# Nanobody swaps against a Gfo/Idh/MocA family protein

The target is a Gfo/Idh/MocA family protein from Tetragenococcus koreensis.

Target sequence (possibly a single domain): MRNYQWGIIGTGDIAHQFVSQFKNNQSSISGVAARNFEKTKAFAQEYSIPSAYETVEELLDNPEIDMVYVAVPNNIHHYYITKSLQKGKHVLCGMCQIF

Starting nanobody, numbered sequentially along the chain: QVQLQESGGGLVQPGGSLRLSCAASGSTFSLSNLGWYRQPPGKQREWVATIFSSGEKYYADSVKGRFAISRDNAKNTVYLQMNDLKPEDTAVYYCNALSLGQLSWGQGTQVTVSS

Predicted starting complex, target first:
Amino acid sequence: MRNYQWGIIGTGDIAHQFVSQFKNNQSSISGVAARNFEKTKAFAQEYSIPSAYETVEELLDNPEIDMVYVAVPNNIHHYYITKSLQKGKHVLCGMCQIF
Amino acid sequence: QVQLQESGGGLVQPGGSLRLSCAASGSTFSLSNLGWYRQPPGKQREWVATIFSSGEKYYADSVKGRFAISRDNAKNTVYLQMNDLKPEDTAVYYCNALSLGQLSWGQGTQVTVSS
């Protein structure tokens, strides 16, 4: 089984819930990006995520990231899901799926 | 674990249509995000379409308006309806399924669009 590298888009409550309960031994969370870079850095520090990206585009351009968790509100998630898929990432979305 | 098998590929003339199917076995199909990808001759695999477990659908710009993804959870099957086919659509088409902690790929089906 592969060790998938996850990027997170967003730093709100859904992002906190995903990261705080993350326990997949074949995967790790390697990066986070959101609109507010100061909040992104604080989020990364809180959860010991190696990289805080200044922009979502920087995160999506990293070929080492395999998977993206889209943790933004429904009114804007379509844009980020589309961009992530266009960059060849596999996508889970906190508001798109029943958990 | 989800196991996937594509079908429906073949030879078709430009402007024609094909419907690809991807049958899945395993629990949790209804919870999976399902996708179609293609690998054109001599090129890297590229994303075509995705349908989320919610039913939301997403398409690559090159296929918008021509291709339609759908799912039938009762039959554990995802479909790709391909209309107005062009020579540049020639590729091996793969389906995949993403669920919590698991990404699975099918074996691929060849689509050839030629006069």

All structures and binding effects here are predicted by computation, and none is measured in a lab.

## N33T

N33T, in the binder's CDR1, is computed to be favorable and becomes the current lead. Asparagine and threonine both hydrogen-bond to the backbone of target Val91, a strand residue, so that contact doesn't explain the gain. Binder Tyr58 adds a hydrogen bond to target His78, which may reflect slightly better seating.

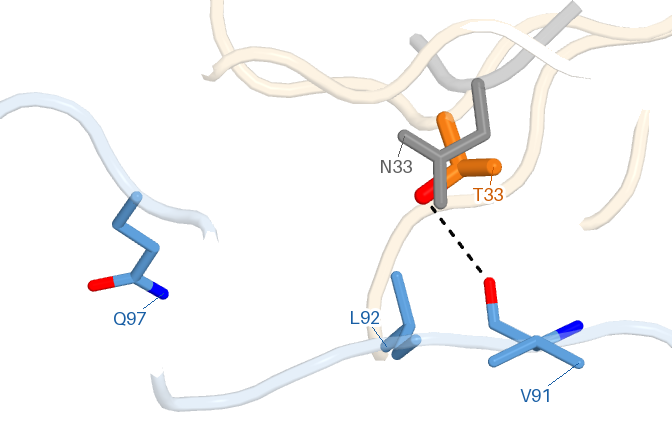
N33T beside target Val91, Leu92 and Gln97, with the old side chain gray, the new one orange and target residues blue. These views use one predicted model apiece and draw its polar contacts as dashes; the discussion ignores those that don't recur across predictions.

## L100P

In CDR3, L100P comes out about level in the prediction and is not kept. Leucine packs against target Phe18 and Phe22. Proline keeps Phe18, trades Phe22 for Leu92, and makes a backbone hydrogen bond to target Asn24. Binder Glu56 also bonds to target His78. The gains and losses appear to cancel.

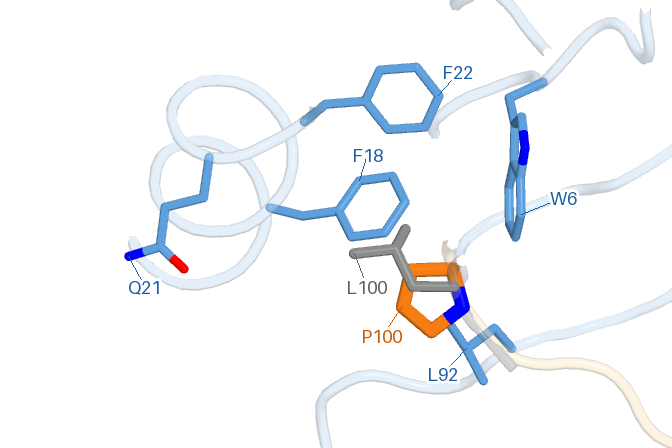
L100P with target Trp6, Phe18, Gln21, Phe22 and Leu92.

## S53T, S54A, G101S, L103K

Together, S53T, S54A, G101S and L103K are computed to be unfavorable. In CDR2, Thr53 gains a hydrogen bond to the backbone of target Cys96, while Ala54 loses serine's bonds to it. In CDR3, Ser101 drops glycine's backbone bond to target Asn24. Lys103 keeps target Tyr4 and His90 but loses Met67. A charge may suit that largely nonpolar patch poorly, though the swap isn't tested alone.

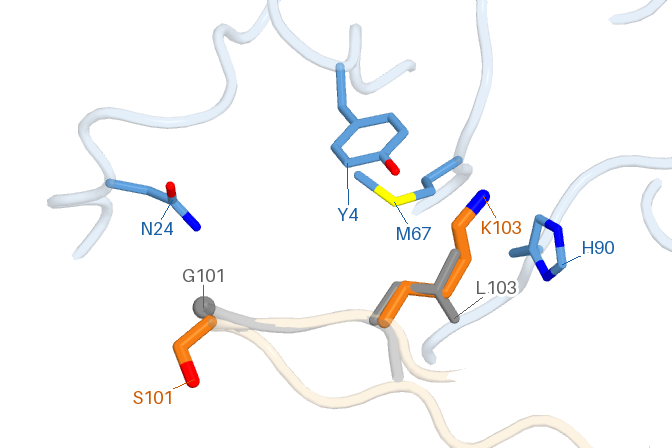
L103K and G101S near target Tyr4, Asn24, Met67 and His90.

## T33L, L100M

The mutant pairing T33L with L100M comes out far behind in the prediction. Leu33 has no hydroxyl to bond with target Val91, and Met100 leaves target Phe18 and Phe22, only grazing Asn24. The binder shifts, its Leu98 comes off target Val91, and its Asn96 finds a hydrogen bond to target His90. Either swap could be behind the movement.

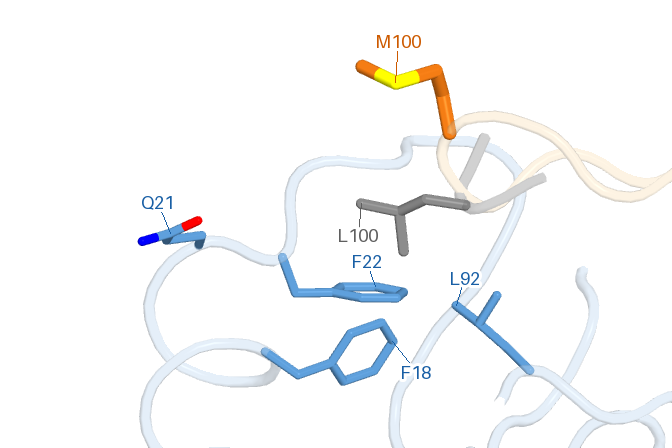
L100M with target Phe18, Gln21, Phe22 and Leu92.

## E56K

The CDR2 charge reversal E56K is computed to be unfavorable. Lysine still hydrogen-bonds to target His77, and binder Asn96 gains a bond to target His90, so the contacts don't account for the drop. One possibility is that an acid is the better partner beside the helix carrying target His77 and His78.

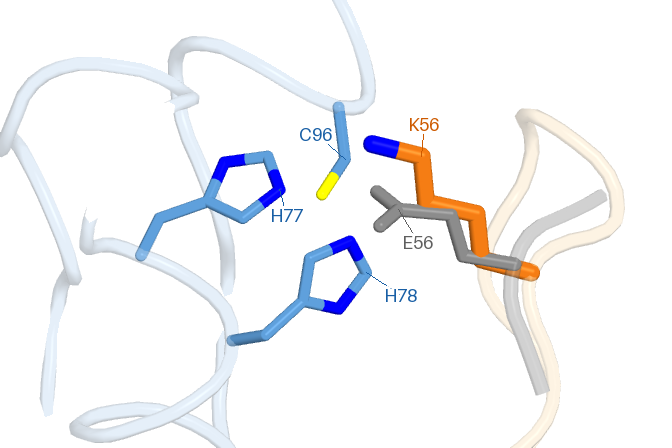
E56K near target His77, His78 and Cys96.

## S53V, S54R, Y58N, L100Q

Combining S53V, S54R, Y58N and L100Q is computed to be strongly unfavorable. No reliable binding mode emerges, so the new contacts are unknown. The swaps replace Ser54, which bonds to target Cys96, Leu100 on the target's phenylalanines, and Tyr58, which lies across target His78, Ile81 and Leu85. Asparagine probably cannot cover that helix face as a ring does.

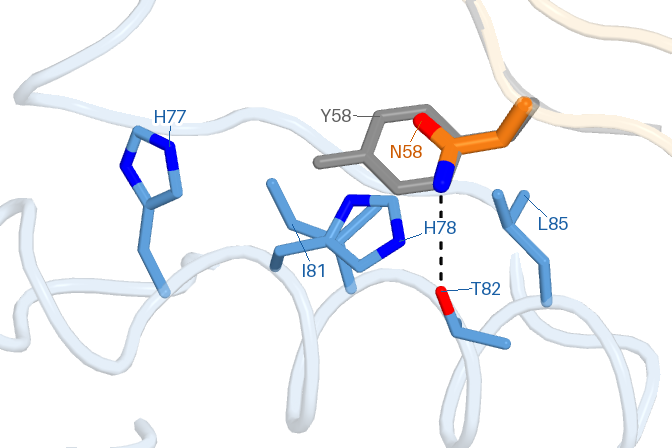
Y58N with target His77, His78, Ile81, Thr82 and Leu85.

## S54N, L103F

With S54N and L103F, the binder comes out ahead in the prediction, and this mutant becomes the current lead. Asn54 still rests against target Cys96, without serine's hydrogen bonds. Phe103 touches the same target residues as leucine (Tyr4, Met67 and His90), and binder Asn96 gains a bond to His90. A flat ring may fill this aromatic-lined patch better, but the two swaps share the credit.

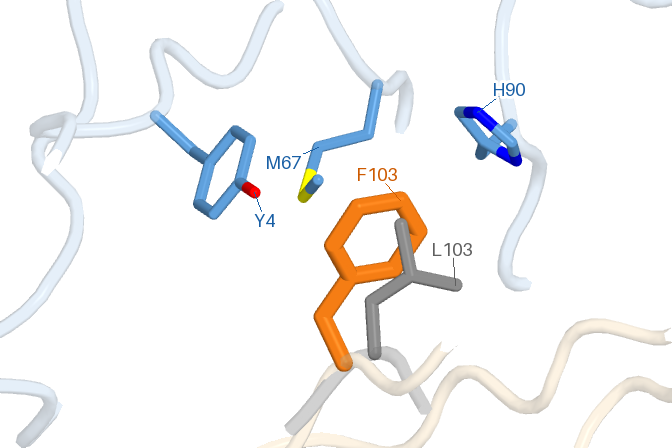
L103F against target Tyr4, Met67 and His90.

## S53L, L98V, L100E, F103I

The set S53L, L98V, L100E and F103I is computed to be roughly neutral, so the current lead stands. Leu53 gives up serine's bond to target Cys96. In CDR3, Leu98 spans target Trp6, Met67, His90, Val91 and Leu92, while the shorter valine reaches only His90 and Leu92. Glu100 retains target Phe18 but not Leu92, and Ile103 keeps phenylalanine's partners. Binder Tyr37 and Asn96 both let go of target His90. The contacts don't explain why these losses cost so little.

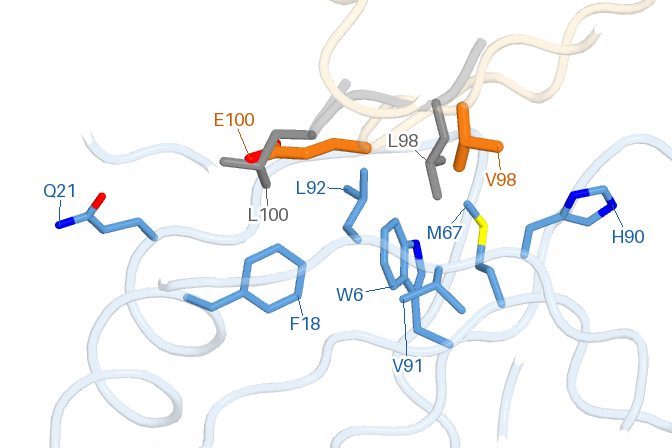
L98V and L100E among target Trp6, Phe18, Gln21, Met67, His90, Val91 and Leu92.

## T33I, F52W, N54D, Y58Q

T33I, F52W, N54D and Y58Q together come out far behind in the prediction, with no trustworthy placement on the target. In the current lead, CDR2's Phe52 nestles among target Ile81, Val91, Cys93 and Cys96, where tryptophan might be too large. The mutant also removes the Thr33 hydroxyl and Tyr58 ring and puts a charge at 54, so there are several possible causes.

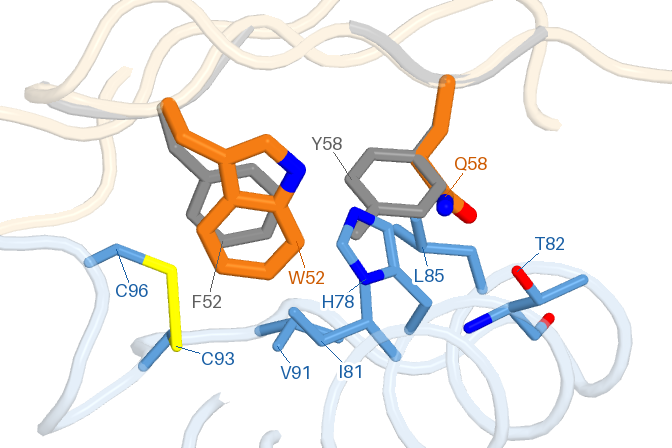
F52W and Y58Q laid onto the earlier design's pose, with target His78, Ile81, Thr82, Leu85, Val91, Cys93 and Cys96.

## E56I, F103W

The pair E56I and F103W is computed to be unfavorable. Isoleucine cannot make glutamate's hydrogen bond to target His77 and finds no lasting contact. Trp103 keeps target Tyr4, Met67 and His90 and adds a bond to His90, which binder Asn96 now also packs against. Position 56 is the likelier culprit, although tryptophan's bulk could contribute.

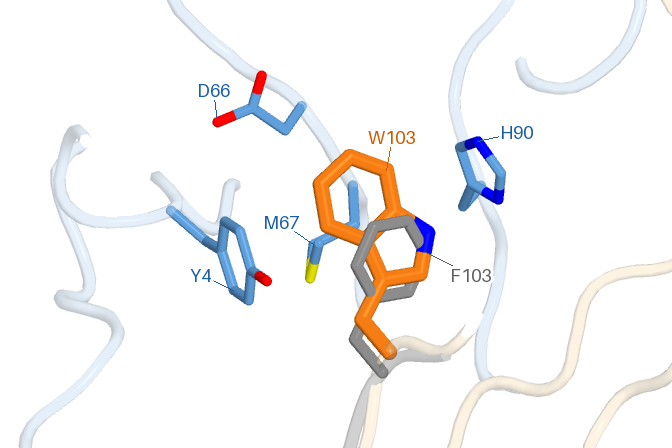
F103W with target Tyr4, Asp66, Met67 and His90.

## T50L, L98F, L100V, F103P

A mutant carrying T50L, L98F, L100V and F103P comes out far behind in the prediction. CDR2's Leu50 stays on target Leu85, and Phe98 keeps all of leucine's partners. However, Val100 loses target Phe18 and Pro103 loses target Met67. Binder Gln102 picks up target Tyr4 and Gln26, but Thr33 and framework Tyr37 lose their hold on target Val91 and His90, respectively. The reshaped CDR3 may be prying the binder off that strand.

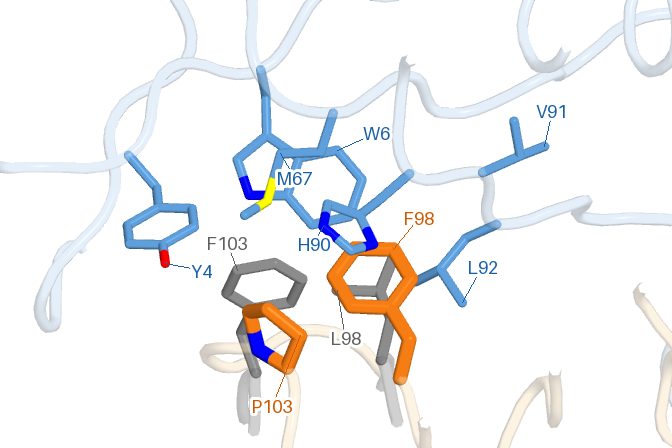
L98F and F103P with target Tyr4, Trp6, Met67, His90, Val91 and Leu92.

## L98F, S99K, G101V, F103A

Changing CDR3 with L98F, S99K, G101V and F103A is computed to be strongly unfavorable. Phe98 again keeps leucine's partners, Lys99 loses serine's faint contacts, and Val101 gains target Asn24. Ala103 retains only target His90. Binder Thr33 and Tyr37 again detach from the target strand. Both mutants with this pattern enlarge 98 and shrink 103, so either change could be responsible.

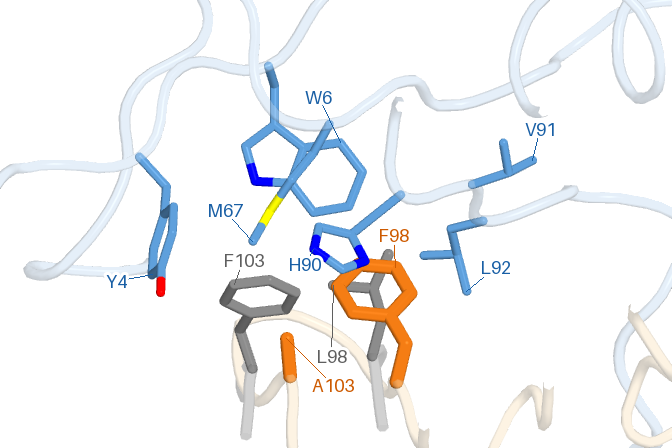
L98F and F103A with target Tyr4, Trp6, Met67, His90, Val91 and Leu92.

## T33W, G101F

T33W plus G101F comes out behind in the prediction. Where glycine has no stable contact, Phe101 packs against target Trp6, Phe18, Phe22 and Asn24, with a backbone bond to Asn24. Trp33, though, loses the bond to target Val91 without finding a substitute, and binder Thr50 leaves target Leu85. The new packing apparently fails to offset those losses.

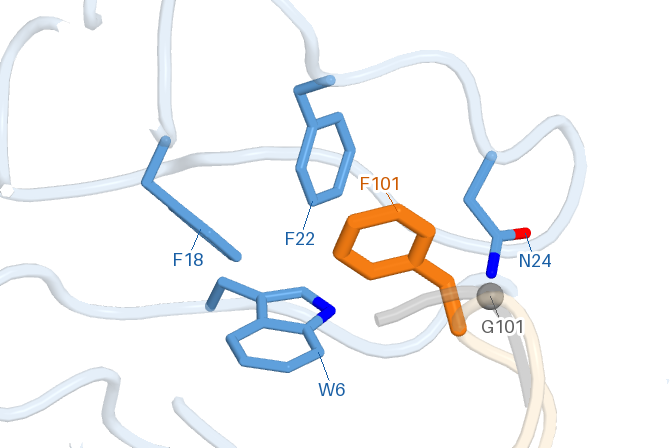
G101F among target Trp6, Phe18, Phe22 and Asn24.

## E56Y, S99F

Introducing E56Y and S99F is computed to be strongly unfavorable. Tyr56 exchanges the hydrogen bond to target His77 for packing on His78. Phe99 merely brushes target Leu92, so its large ring gains almost nothing over serine. This fits a preference for glutamate at 56, but the contacts don't explain the size of the drop.

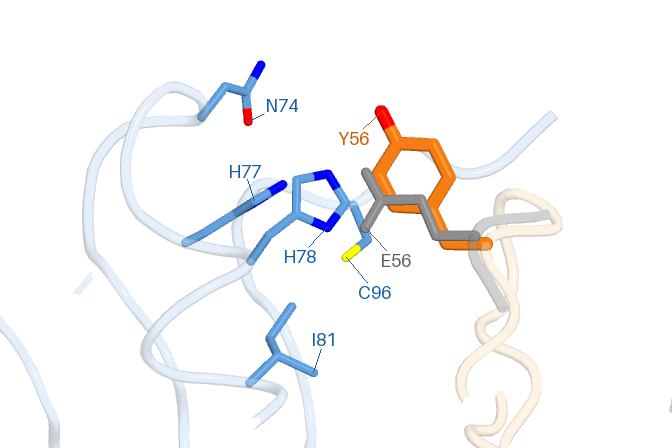
E56Y near target Asn74, His77, His78, Ile81 and Cys96.

## S53A, N54Y, L98V, L100Y

The combination of S53A, N54Y, L98V and L100Y comes out far behind in the prediction. Binder positions 52, 53 and 54 all lose target Cys96, with Tyr54 moving to Cys93. Val98 holds only target Trp6 and His90. Tyr100 packs on target Phe18, Gln21 and Phe22 and bonds to the backbone from Gln21 to Lys23. Those additions seem not to make up for the weaker grip elsewhere.

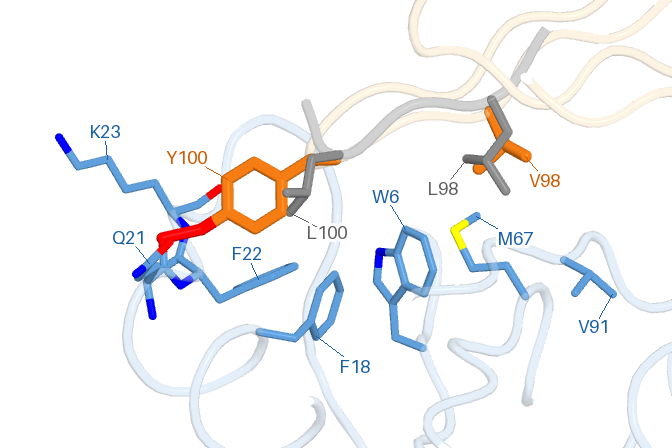
L100Y and L98V with target Trp6, Phe18, Gln21, Phe22, Lys23, Met67 and Val91.

## N54V, Y58L, N96Y, F103Q

Taken together, N54V, Y58L, N96Y and F103Q are computed to be strongly unfavorable, and the complex has no dependable arrangement. Each replaces a contacting residue: Asn54 on target Cys96, Tyr58 on the target helix, and Asn96 and Phe103 at target His90. Disturbing both CDR2 and CDR3 may leave too little to orient the binder.

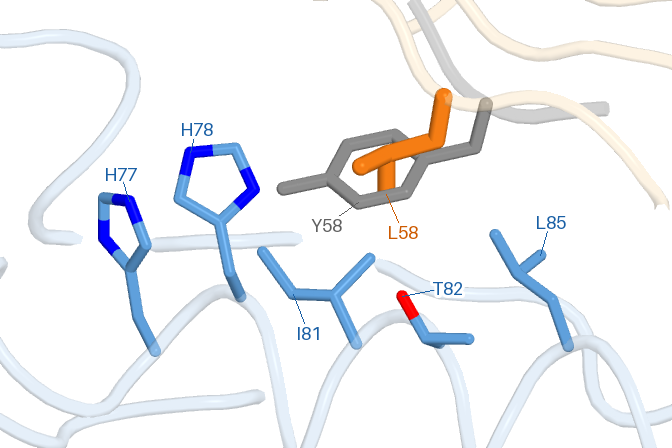
Y58L with target His77, His78, Ile81, Thr82 and Leu85.

## L31I, S53A, L100P, G101Q

L31I, S53A, L100P and G101Q come out ahead in the prediction, making this mutant the current lead. CDR1's Ile31 newly grazes target Leu92, while Ala53 loses serine's bond to target Cys96. Pro100 keeps leucine's packing on target Phe18 and Leu92, and both Pro100 and Gln101 form backbone hydrogen bonds to target Asn24. Proline may stiffen the loop in a useful shape, but it was neutral alone in an earlier lead, so the gain belongs to the combination.

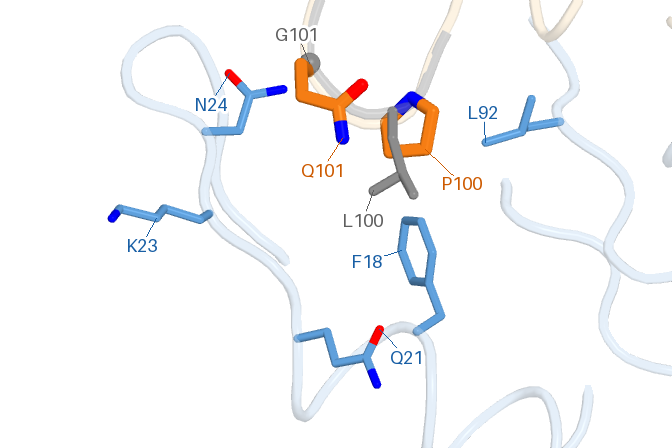
L100P and G101Q with target Phe18, Gln21, Lys23, Asn24 and Leu92.

## The resulting design

The best design carries L31I, N33T, S53A, S54N, L100P, G101Q and L103F. It comes out far ahead of the starting nanobody in the prediction, with a confidently modelled interface.

Final sequence: QVQLQESGGGLVQPGGSLRLSCAASGSTFSISTLGWYRQPPGKQREWVATIFANGEKYYADSVKGRFAISRDNAKNTVYLQMNDLKPEDTAVYYCNALSPQQFSWGQGTQVTVSS

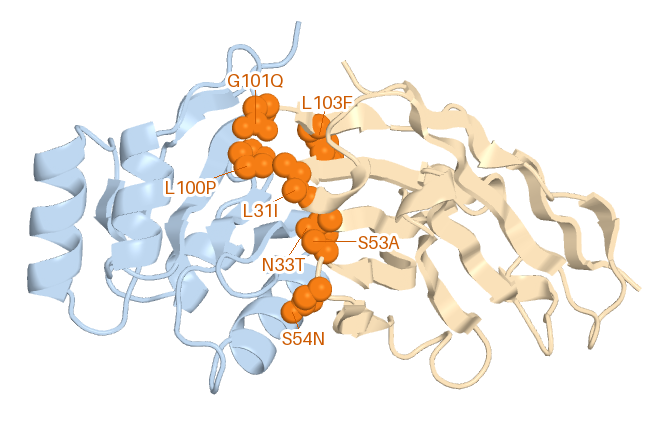
The whole final complex, with the target pale blue, the binder pale orange and side chains that differ from the start as orange spheres.

## What the predictions favor on this target

Along the target strand at His90 and Val91, the predictions favor small, polar Thr33 bonding to the backbone, with binder Tyr37, Asn96 and Trp105 gathered around the histidine. Beside them, they favor leucine at 98 and phenylalanine at 103, both reaching target Met67.

On the target helix from His77 to Leu85, the favored binder keeps Phe52 and Tyr58 for aromatic packing, Trp47 and Thr50 against Leu85, and acidic Glu56 at His77. Serine or asparagine at 54 stays close to target Cys96. At the CDR3 tip, Pro100 and Gln101 work within the final combination, with proline packing on target Phe18 and both backbones bonding to Asn24.

The predictions argue against lysine at 56, the only unfavorable swap tested alone. Evidence from combinations also discourages nonpolar residues at 33, other replacements of Glu56, loss of Tyr58, phenylalanine at 98, and residues at 103 that miss target Met67. Extra contacts from a large aromatic at 100 or 101 do not rescue mutants that lose their grip elsewhere.